Side-chain swaps in a nanobody designed against Doc toxin

The starting design is a nanobody of 119 residues, modelled with its binding loops (CDR1, CDR2 and CDR3) against a mostly helical face of Doc, the death on curing toxin. All structures and outcomes here are computed rather than measured, and real binding may differ.

Target sequence: MKVIYTEQSLDSLEESLHFLIEEQELPLEKVLAIKTQLLDRADSLVTYSKTGQIEEYLEHLDKEHRRLIEGYFKIIYRIEGELIYITDFFDTRQNPEKMKG

Starting design: EVQLVESGGGLVQPGRSLTLSCAASGFTVSKYLVGWYRQAPGKQRELVAAIYKNKIAYADSVKGRFTISRDNAKNSIYLQMNSLRPEDTALYYCARDSLSGRYGGLDVWGQGTQVTVSS

Predicted starting complex, target first:
């Protein structure tokens, strides 16, 4: 199994972390720790790829998107053969319609 | 062309001070997360200090001893290192951190400047 970070997921993560720094004014140390926790949790999928539950909000895409929960974030992914595609790092305090698959 | 150039490293005795400088070109340091990282032989690269706009982060091991600063007119960042210890011996990198990057977010870094603290 191999984890592939889509450009979409990395853009989403960057935007969310900038929001935490600039609008939520979290300490920089805390934001960097959140980044590390999210990336480490997503990397663990190489070993535990089916740990995440099906993400019901994305069922209309019919690709069996799954989620892990880490803090206020959902890590959205799908499995295709030996590949695990990370499609979003979604801050659950946002409108669910912004969630990406 | 985006570049970071470090300077100011050297050999110093324990308890002494040293100032590292990093000159940036090709981007505006005040608009990005930039910082100092270090790597000792046989160890992984670690964050020392970072600055993003008006926010600063320090590694626990350097808090109270090191100070990061930014000079926007010179497009540069600095690391004032006081009360140096042998365990601070490392190659020090200046780097730009993209918040989403896999390698700790470092998408641009310099060649490094060696700091050696020994009797």
């Amino acid at each position: 199994m191999k984890v592939i970070y889509t450009e979409q997921s990395l853009d989403s993560l960057e935007e969310s972390l900038h929001f935490l720094i600039e609008e939520q004014e979290l300490p920089l140390e805390k934001v960097l720790a959140i980044k590390t926790q999210l990336l480490d949790r997503a990397d663990s999928l190489v070993t535990y790829s089916k740990t995440g539950q099906i993400e019901e909000y994305l069922e209309h895409l019919d690709k069996e998107h799954r989620r892990l929960i880490e803090g206020y974030f959902k890590i959205i992914y799908r499995i295709e053969g030996e590949l695990i595609y990370i499609t979003d790092f979604f801050d659950t305090r946002q409108n669910p319609e912004k969630m990406k698959g | 062309e985006v570049q970071l150039v470090e300077s100011g490293g050297g050999l110093v005795q324990p308890g002494r001070s040293l100032t590292l400088s990093c000159a940036a070109s090709g981007f505006t340091v005040s608009k990005y997360l930039v910082g100092w990282y270090r790597q000792a032989p046989g160890k992984q690269r670690e964050l020392v200090a970072a600055i993003y706009k008006n926010k600063i982060a320090y590694a626990d091991s350097v808090k109270g001893r090191f100070t990061i600063s930014r000079d926007n007119a010179k497009n540069s960042i600095y690391l004032q290192m006081n009360s140096l210890r042998p365990e601070d011996t490392a190659l020090y990198y200046c780097a730009r951190d993209s918040l989403s990057g896999r390698y700790g977010g470092l998408d641009v870094w310099g060649q490094g400047t060696q700091v050696t603290v020994s009797s």

Residues are numbered sequentially along each chain, with no antibody scheme. In the binder's CDR1, Leu33 rests on target Leu28. In CDR2, Tyr52 lies against target His18 and Ile21 and hydrogen bonds to His18 and Glu22, while binder Lys53 forms a salt bridge with that glutamate. In CDR3, Leu99 meets target Leu17, His18 and Ile21, and Ser100 meets target Leu10, Leu13 and Glu14. Binder Asp97 and Arg102 pair with target Lys35 and Asp43, respectively. Each variant is compared with the parent sequence, meaning the best design so far.

Introduced together into the binder, alanine in place of Val34, threonine in place of Ile56 and lysine in place of Ser98 give an improved predicted affinity. Position 34 has no lasting contact either way, and position 56 still only grazes target Leu28 and Glu29. Lys98, unlike the serine, lies against target Glu14. Backbone hydrogen bonds appear from binder Leu99 and Ser100 to target Glu14 and from binder Tyr58 to target Glu29, although Asp97 loses its salt bridge and Ser100 leaves target Leu10. A closer hold on Glu14 may explain the gain, but no single swap can be credited. All three are carried forward.

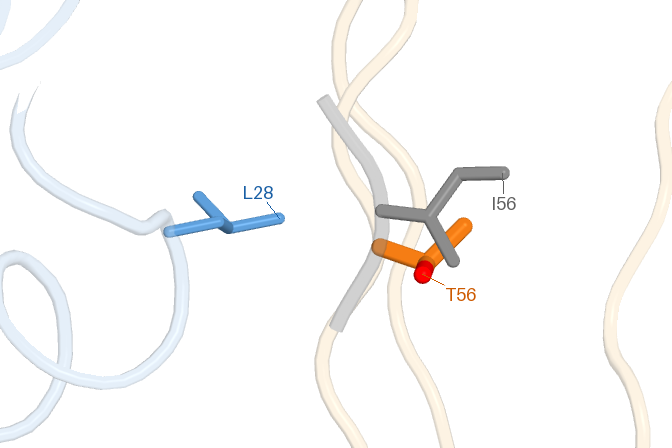
Threonine in place of Ile56 near target Leu28, with the old side chain gray, the new one orange and target residues blue. The close-ups each come from a single predicted structure, whose polar contacts are dashed; only those that persist from model to model count as bonds in the text.

By the model's reckoning, the variant with asparagine in place of Tyr52, isoleucine in place of Leu99 and proline in place of Arg102 is a far weaker binder than the parent sequence. No reliable placement on the target emerges. The tyrosine and leucine normally cover target His18 and Ile21, and the arginine reaches target Leu39 and Asp43, so any of these swaps could be responsible.

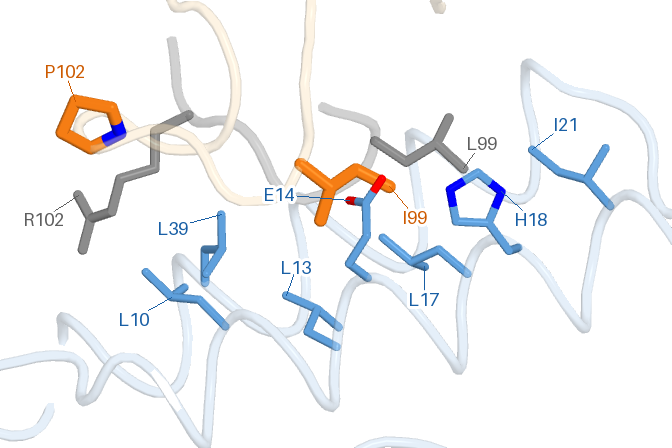
Isoleucine in place of Leu99 and proline in place of Arg102, laid onto the earlier pose near target Glu14, Leu17, His18, Ile21 and Leu39.

Should arginine be put in place of Tyr52, recognition of the target is predicted to deteriorate sharply. The pose becomes uncertain. Arginine might seem a match for target Glu22, but a flexible, charged chain probably cannot replace a flat ring lying against target His18, Ile21 and Leu28.

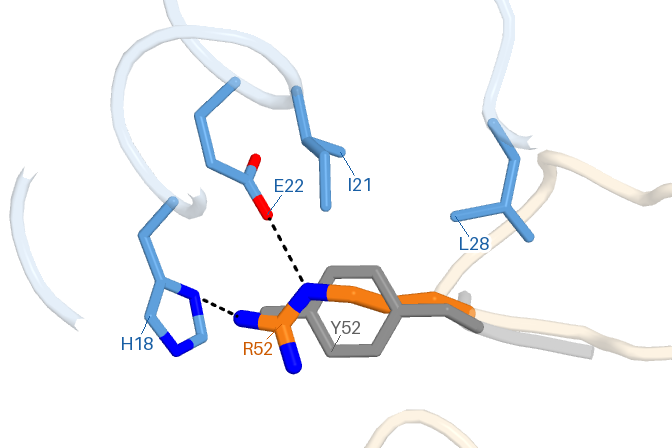
Arginine in place of Tyr52, with target His18, Ile21, Glu22 and Leu28.

Within CDR1 and CDR2, combining isoleucine in place of Leu33, leucine in place of Ile51 and leucine in place of Thr56 disfavors modelled binding. Position 33 loses target Leu28, which positions 51 and 56 still only brush. Binder Asp97 regains its salt bridge, but Ser100 loses target Leu13 and a hydrogen bond to target Glu14. Leucine and isoleucine differ only in branching, so shape may matter here, though the swaps cannot be judged separately.

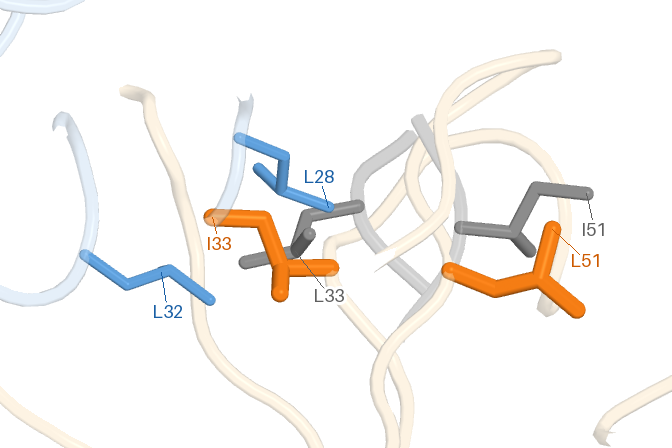
Isoleucine in place of Leu33 and leucine in place of Ile51, with target Leu28 and Leu32.

Serine in place of Lys53, proline in place of Lys98 and glycine in place of Asp107 are together expected to lower affinity. The short, neutral serine gives up the salt bridge to target Glu22, the proline loses target Glu14, and position 107 has no lasting contact before or after. The binder shifts, and its Leu99 leaves target Glu14, Leu17 and His18 for Lys35. Binder Asp97 ends up near target Glu14, where the like charges may repel.

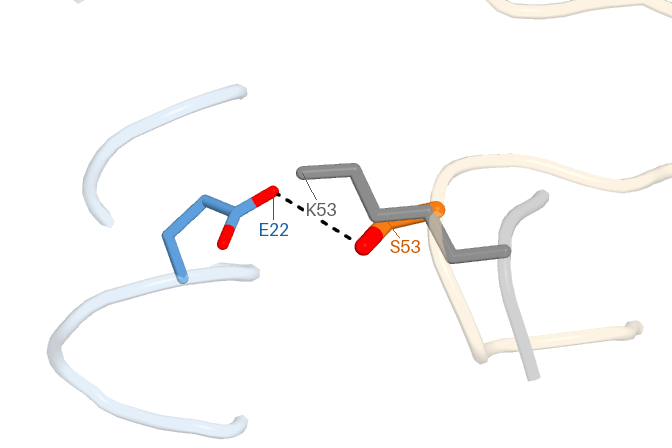
Serine in place of Lys53, with target Glu22.

In simulations of the complex, the variant with phenylalanine in place of Tyr52, arginine in place of Thr56 and phenylalanine in place of Leu99 is predicted to bind less favorably than the parent sequence. Phe52 keeps the ring contacts but, lacking a hydroxyl, drops the hydrogen bonds to target His18 and Glu22. Arg56 stays peripheral. Phe99 covers the leucine's patch, yet both it and binder Ser100 lose their hydrogen bonds to target Glu14. The missing polar contacts are a plausible cause.

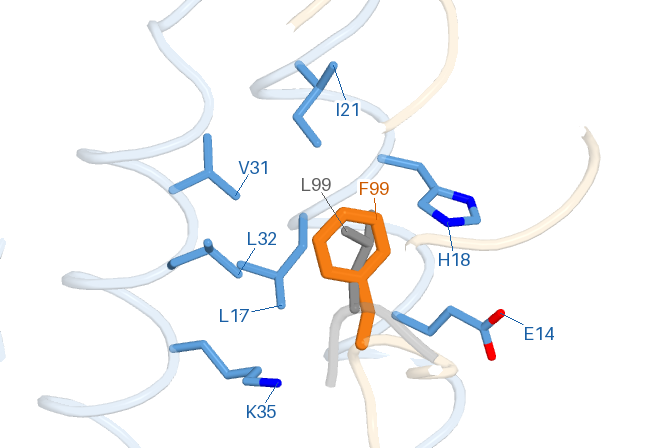
Phenylalanine in place of Leu99, with target residues including Glu14, Leu17, His18 and Ile21.

Introduced alone, asparagine in place of Tyr52 gives a severely compromised predicted affinity. The binder finds no dependable pose. Asparagine can form hydrogen bonds, but it is probably too small to span target His18, Ile21 and Leu28 as the ring does.

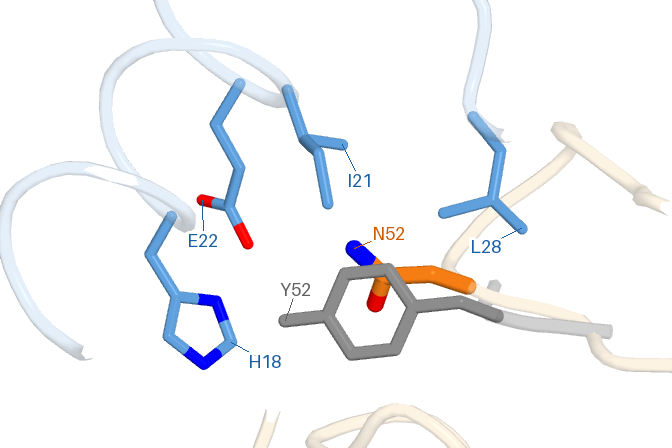
Asparagine in place of Tyr52, with target His18, Ile21, Glu22 and Leu28.

As the model has it, the variant with only isoleucine in place of Leu99 is a weaker binder than the parent sequence. Leucine fits against target Leu17, His18 and Ile21, with a backbone hydrogen bond to Glu14. Isoleucine branches closer to the backbone and may disturb this arrangement, but the new pose is too uncertain to show how.

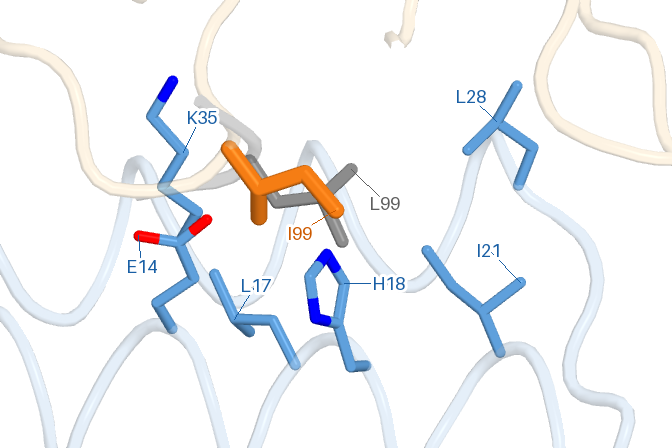
Isoleucine in place of Leu99, with target residues including Glu14, Leu17, His18 and Ile21.

Should glycine be put in place of Lys98, recognition is expected to deteriorate. Position 98 loses target Glu14 and only skims target Lys35. Binder Leu99 loses its backbone hydrogen bond to Glu14, and binder Ser100 comes away from target Leu13. The long, positive lysine may help hold CDR3 beside the glutamate, and the returning salt bridge of binder Asp97 does not appear to compensate.

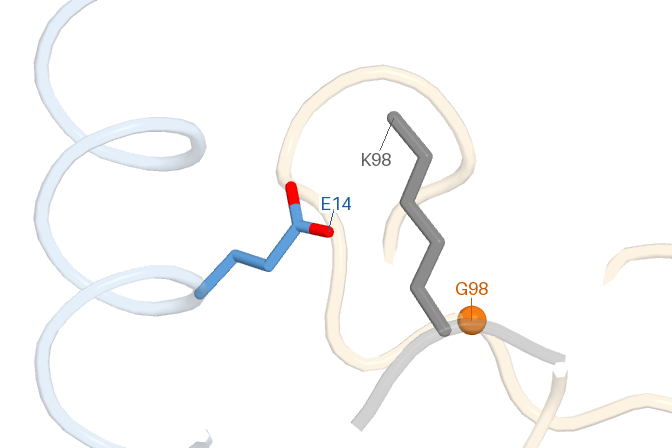
Glycine in place of Lys98, with target Glu14.

Arginine in place of Lys53, within CDR2, favors binding in the model. The salt bridge to target Glu22 becomes a packing contact with the same residue, while binder Lys55 gains target Leu28 and binder Tyr103 gains target Leu32. Arginine keeps the positive charge on a broader, flatter tip, so the benefit may come from fit. This variant becomes the parent sequence.

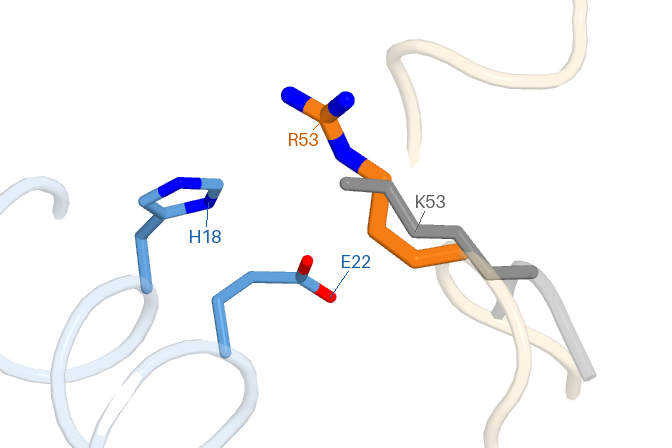
Arginine in place of Lys53, with target His18 and Glu22.

In this new parent sequence, isoleucine in place of Leu99 is expected to lower affinity greatly. Isoleucine still touches target Glu14 and Leu17, but loses His18 and Ile21 along with the backbone hydrogen bonds to Glu14 and Lys35. Binder Arg53 gains a salt bridge to target Glu22 without rescuing the variant. Leucine's shape thus seems to matter in both backgrounds.

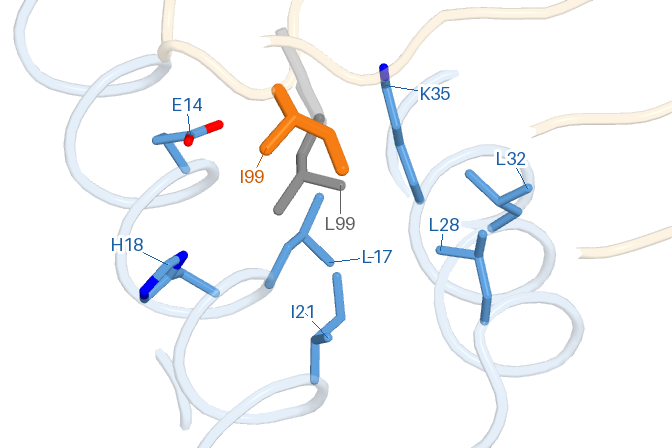
Isoleucine in place of Leu99, with target residues including Glu14, Leu17, His18, Ile21 and Lys35.

In the simulated complex, the variant with alanine in place of Ser100 is predicted to bind more favorably than the parent sequence. Alanine keeps the contacts with target Leu13 and Glu14 and the backbone hydrogen bond to Glu14. The serine's side-chain hydrogen bond goes, as does the contact of binder Tyr103 with target Leu32. No new contact explains the gain, though a small nonpolar group may be easier to bury beside Leu13 than a hydroxyl. The swap is carried forward.

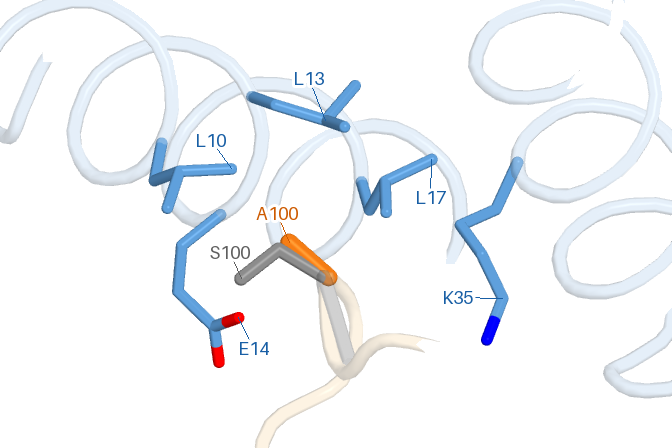
Alanine in place of Ser100, with target residues including Leu10, Leu13 and Glu14.

Introduced into CDR3, leucine in place of Gly101 gives a much poorer computed affinity. The backbone hydrogen bond to target Lys35 survives and binder Arg53 gains a salt bridge to target Glu22, but binder Lys98 loses target Glu14. These changes hardly explain so large a drop. The loop may need glycine's small size or backbone freedom.

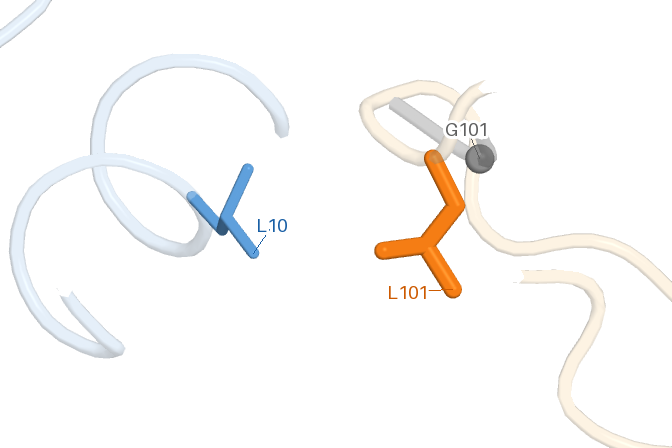
Leucine in place of Gly101, with target Leu10.

By the model's estimate, the variant with serine in place of Lys55, proline in place of Ala57 and leucine in place of Arg102 is a far weaker binder than the parent sequence. It cannot be placed with confidence. In the parent sequence, Lys55 touches target Ile21, Ala57 sits against target Leu28 and Glu29, and Arg102 pairs with target Asp43. Leucine cannot form that salt bridge and proline may distort CDR2, but their shares are unknown.

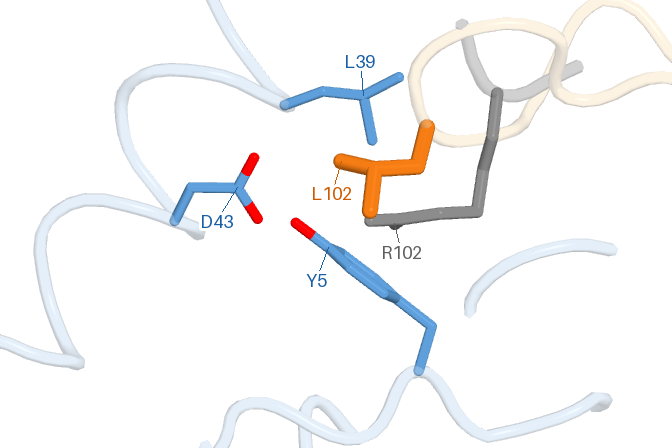
Leucine in place of Arg102, with target Tyr5, Leu39 and Asp43.

Should asparagine be put in place of Tyr103, recognition is predicted to decline. This CDR3 tyrosine has no persistent target contact in the parent sequence, and asparagine only grazes target Asp43, so the contacts leave the result unexplained.

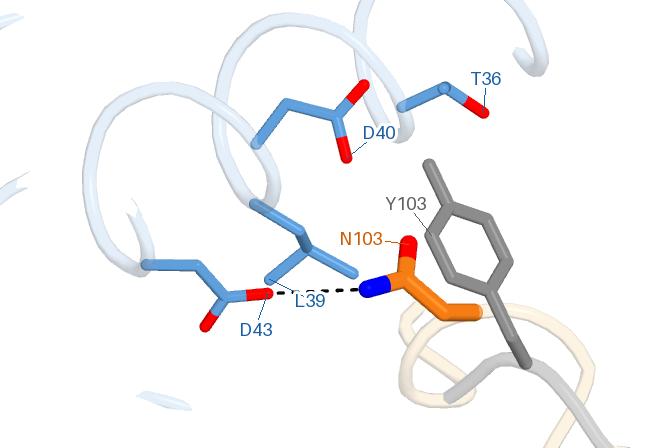
Asparagine in place of Tyr103, with target Thr36, Leu39, Asp40 and Asp43.

Proline in place of Lys98, alone within CDR3, strongly disfavors predicted binding. Position 98 loses target Glu14 and the binder shifts, with its Leu99 leaving target Glu14 and Leu17 for Lys35. The earlier variant containing this proline moves similarly, which suggests that its rigid ring puts the loop out of register.

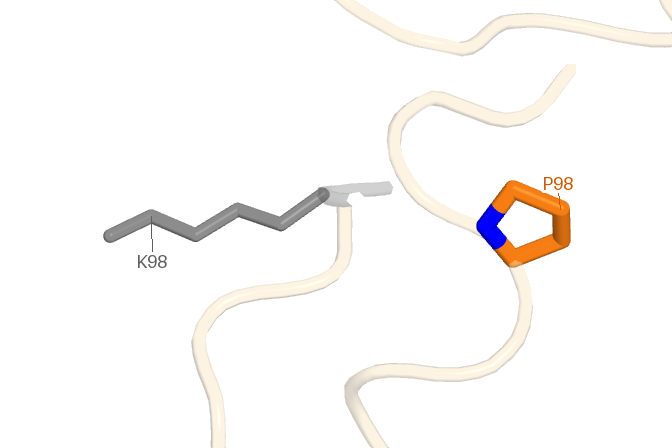
Proline in place of Lys98, with the old binder laid onto the new pose.

The best design overall carries Ala34, Arg53, Thr56, Lys98 and Ala100. It is predicted to bind far better than the starting design, with moderate confidence in the modelled interface.

Final design: EVQLVESGGGLVQPGRSLTLSCAASGFTVSKYLAGWYRQAPGKQRELVAAIYRNKTAYADSVKGRFTISRDNAKNSIYLQMNSLRPEDTALYYCARDKLAGRYGGLDVWGQGTQVTVSS

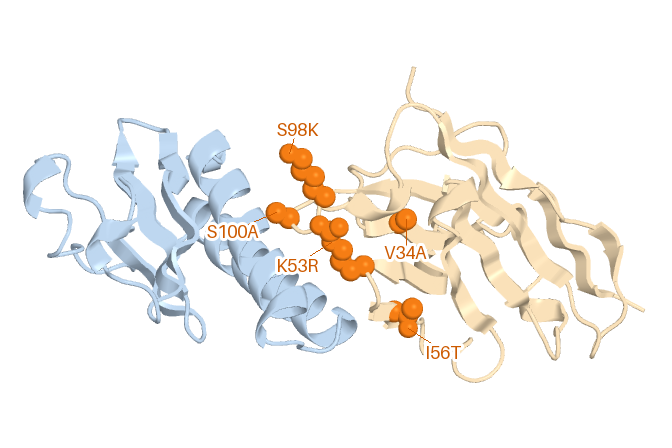
The whole final complex, with the target pale blue, the binder pale orange and side chains that differ from the start as orange spheres.

The predictions favor a binder that covers target Leu17, His18 and Ile21 while holding CDR3 against target Glu14. In the binder, that means tyrosine at 52 for its ring and perhaps its hydroxyl, leucine at 99 for its shape, lysine at 98, and the small residues alanine at 100 and glycine at 101. Arginine is preferred to lysine at 53, beside target Glu22. Around this core, binder Leu33 and Ala57 meet target Leu28 and binder Lys55 meets target Ile21, while binder Arg102 and framework Lys63 pair with target Asp43 and Glu29, respectively, though none of these is tested alone.

The predictions argue against arginine or asparagine at binder position 52, glycine or proline at 98, isoleucine at 99, leucine at 101 and asparagine at 103. An extra salt bridge is a poor guide, since several variants gain one and still fall in predicted affinity. Close packing and the backbone hydrogen bonds to target Glu14 appear more worth preserving.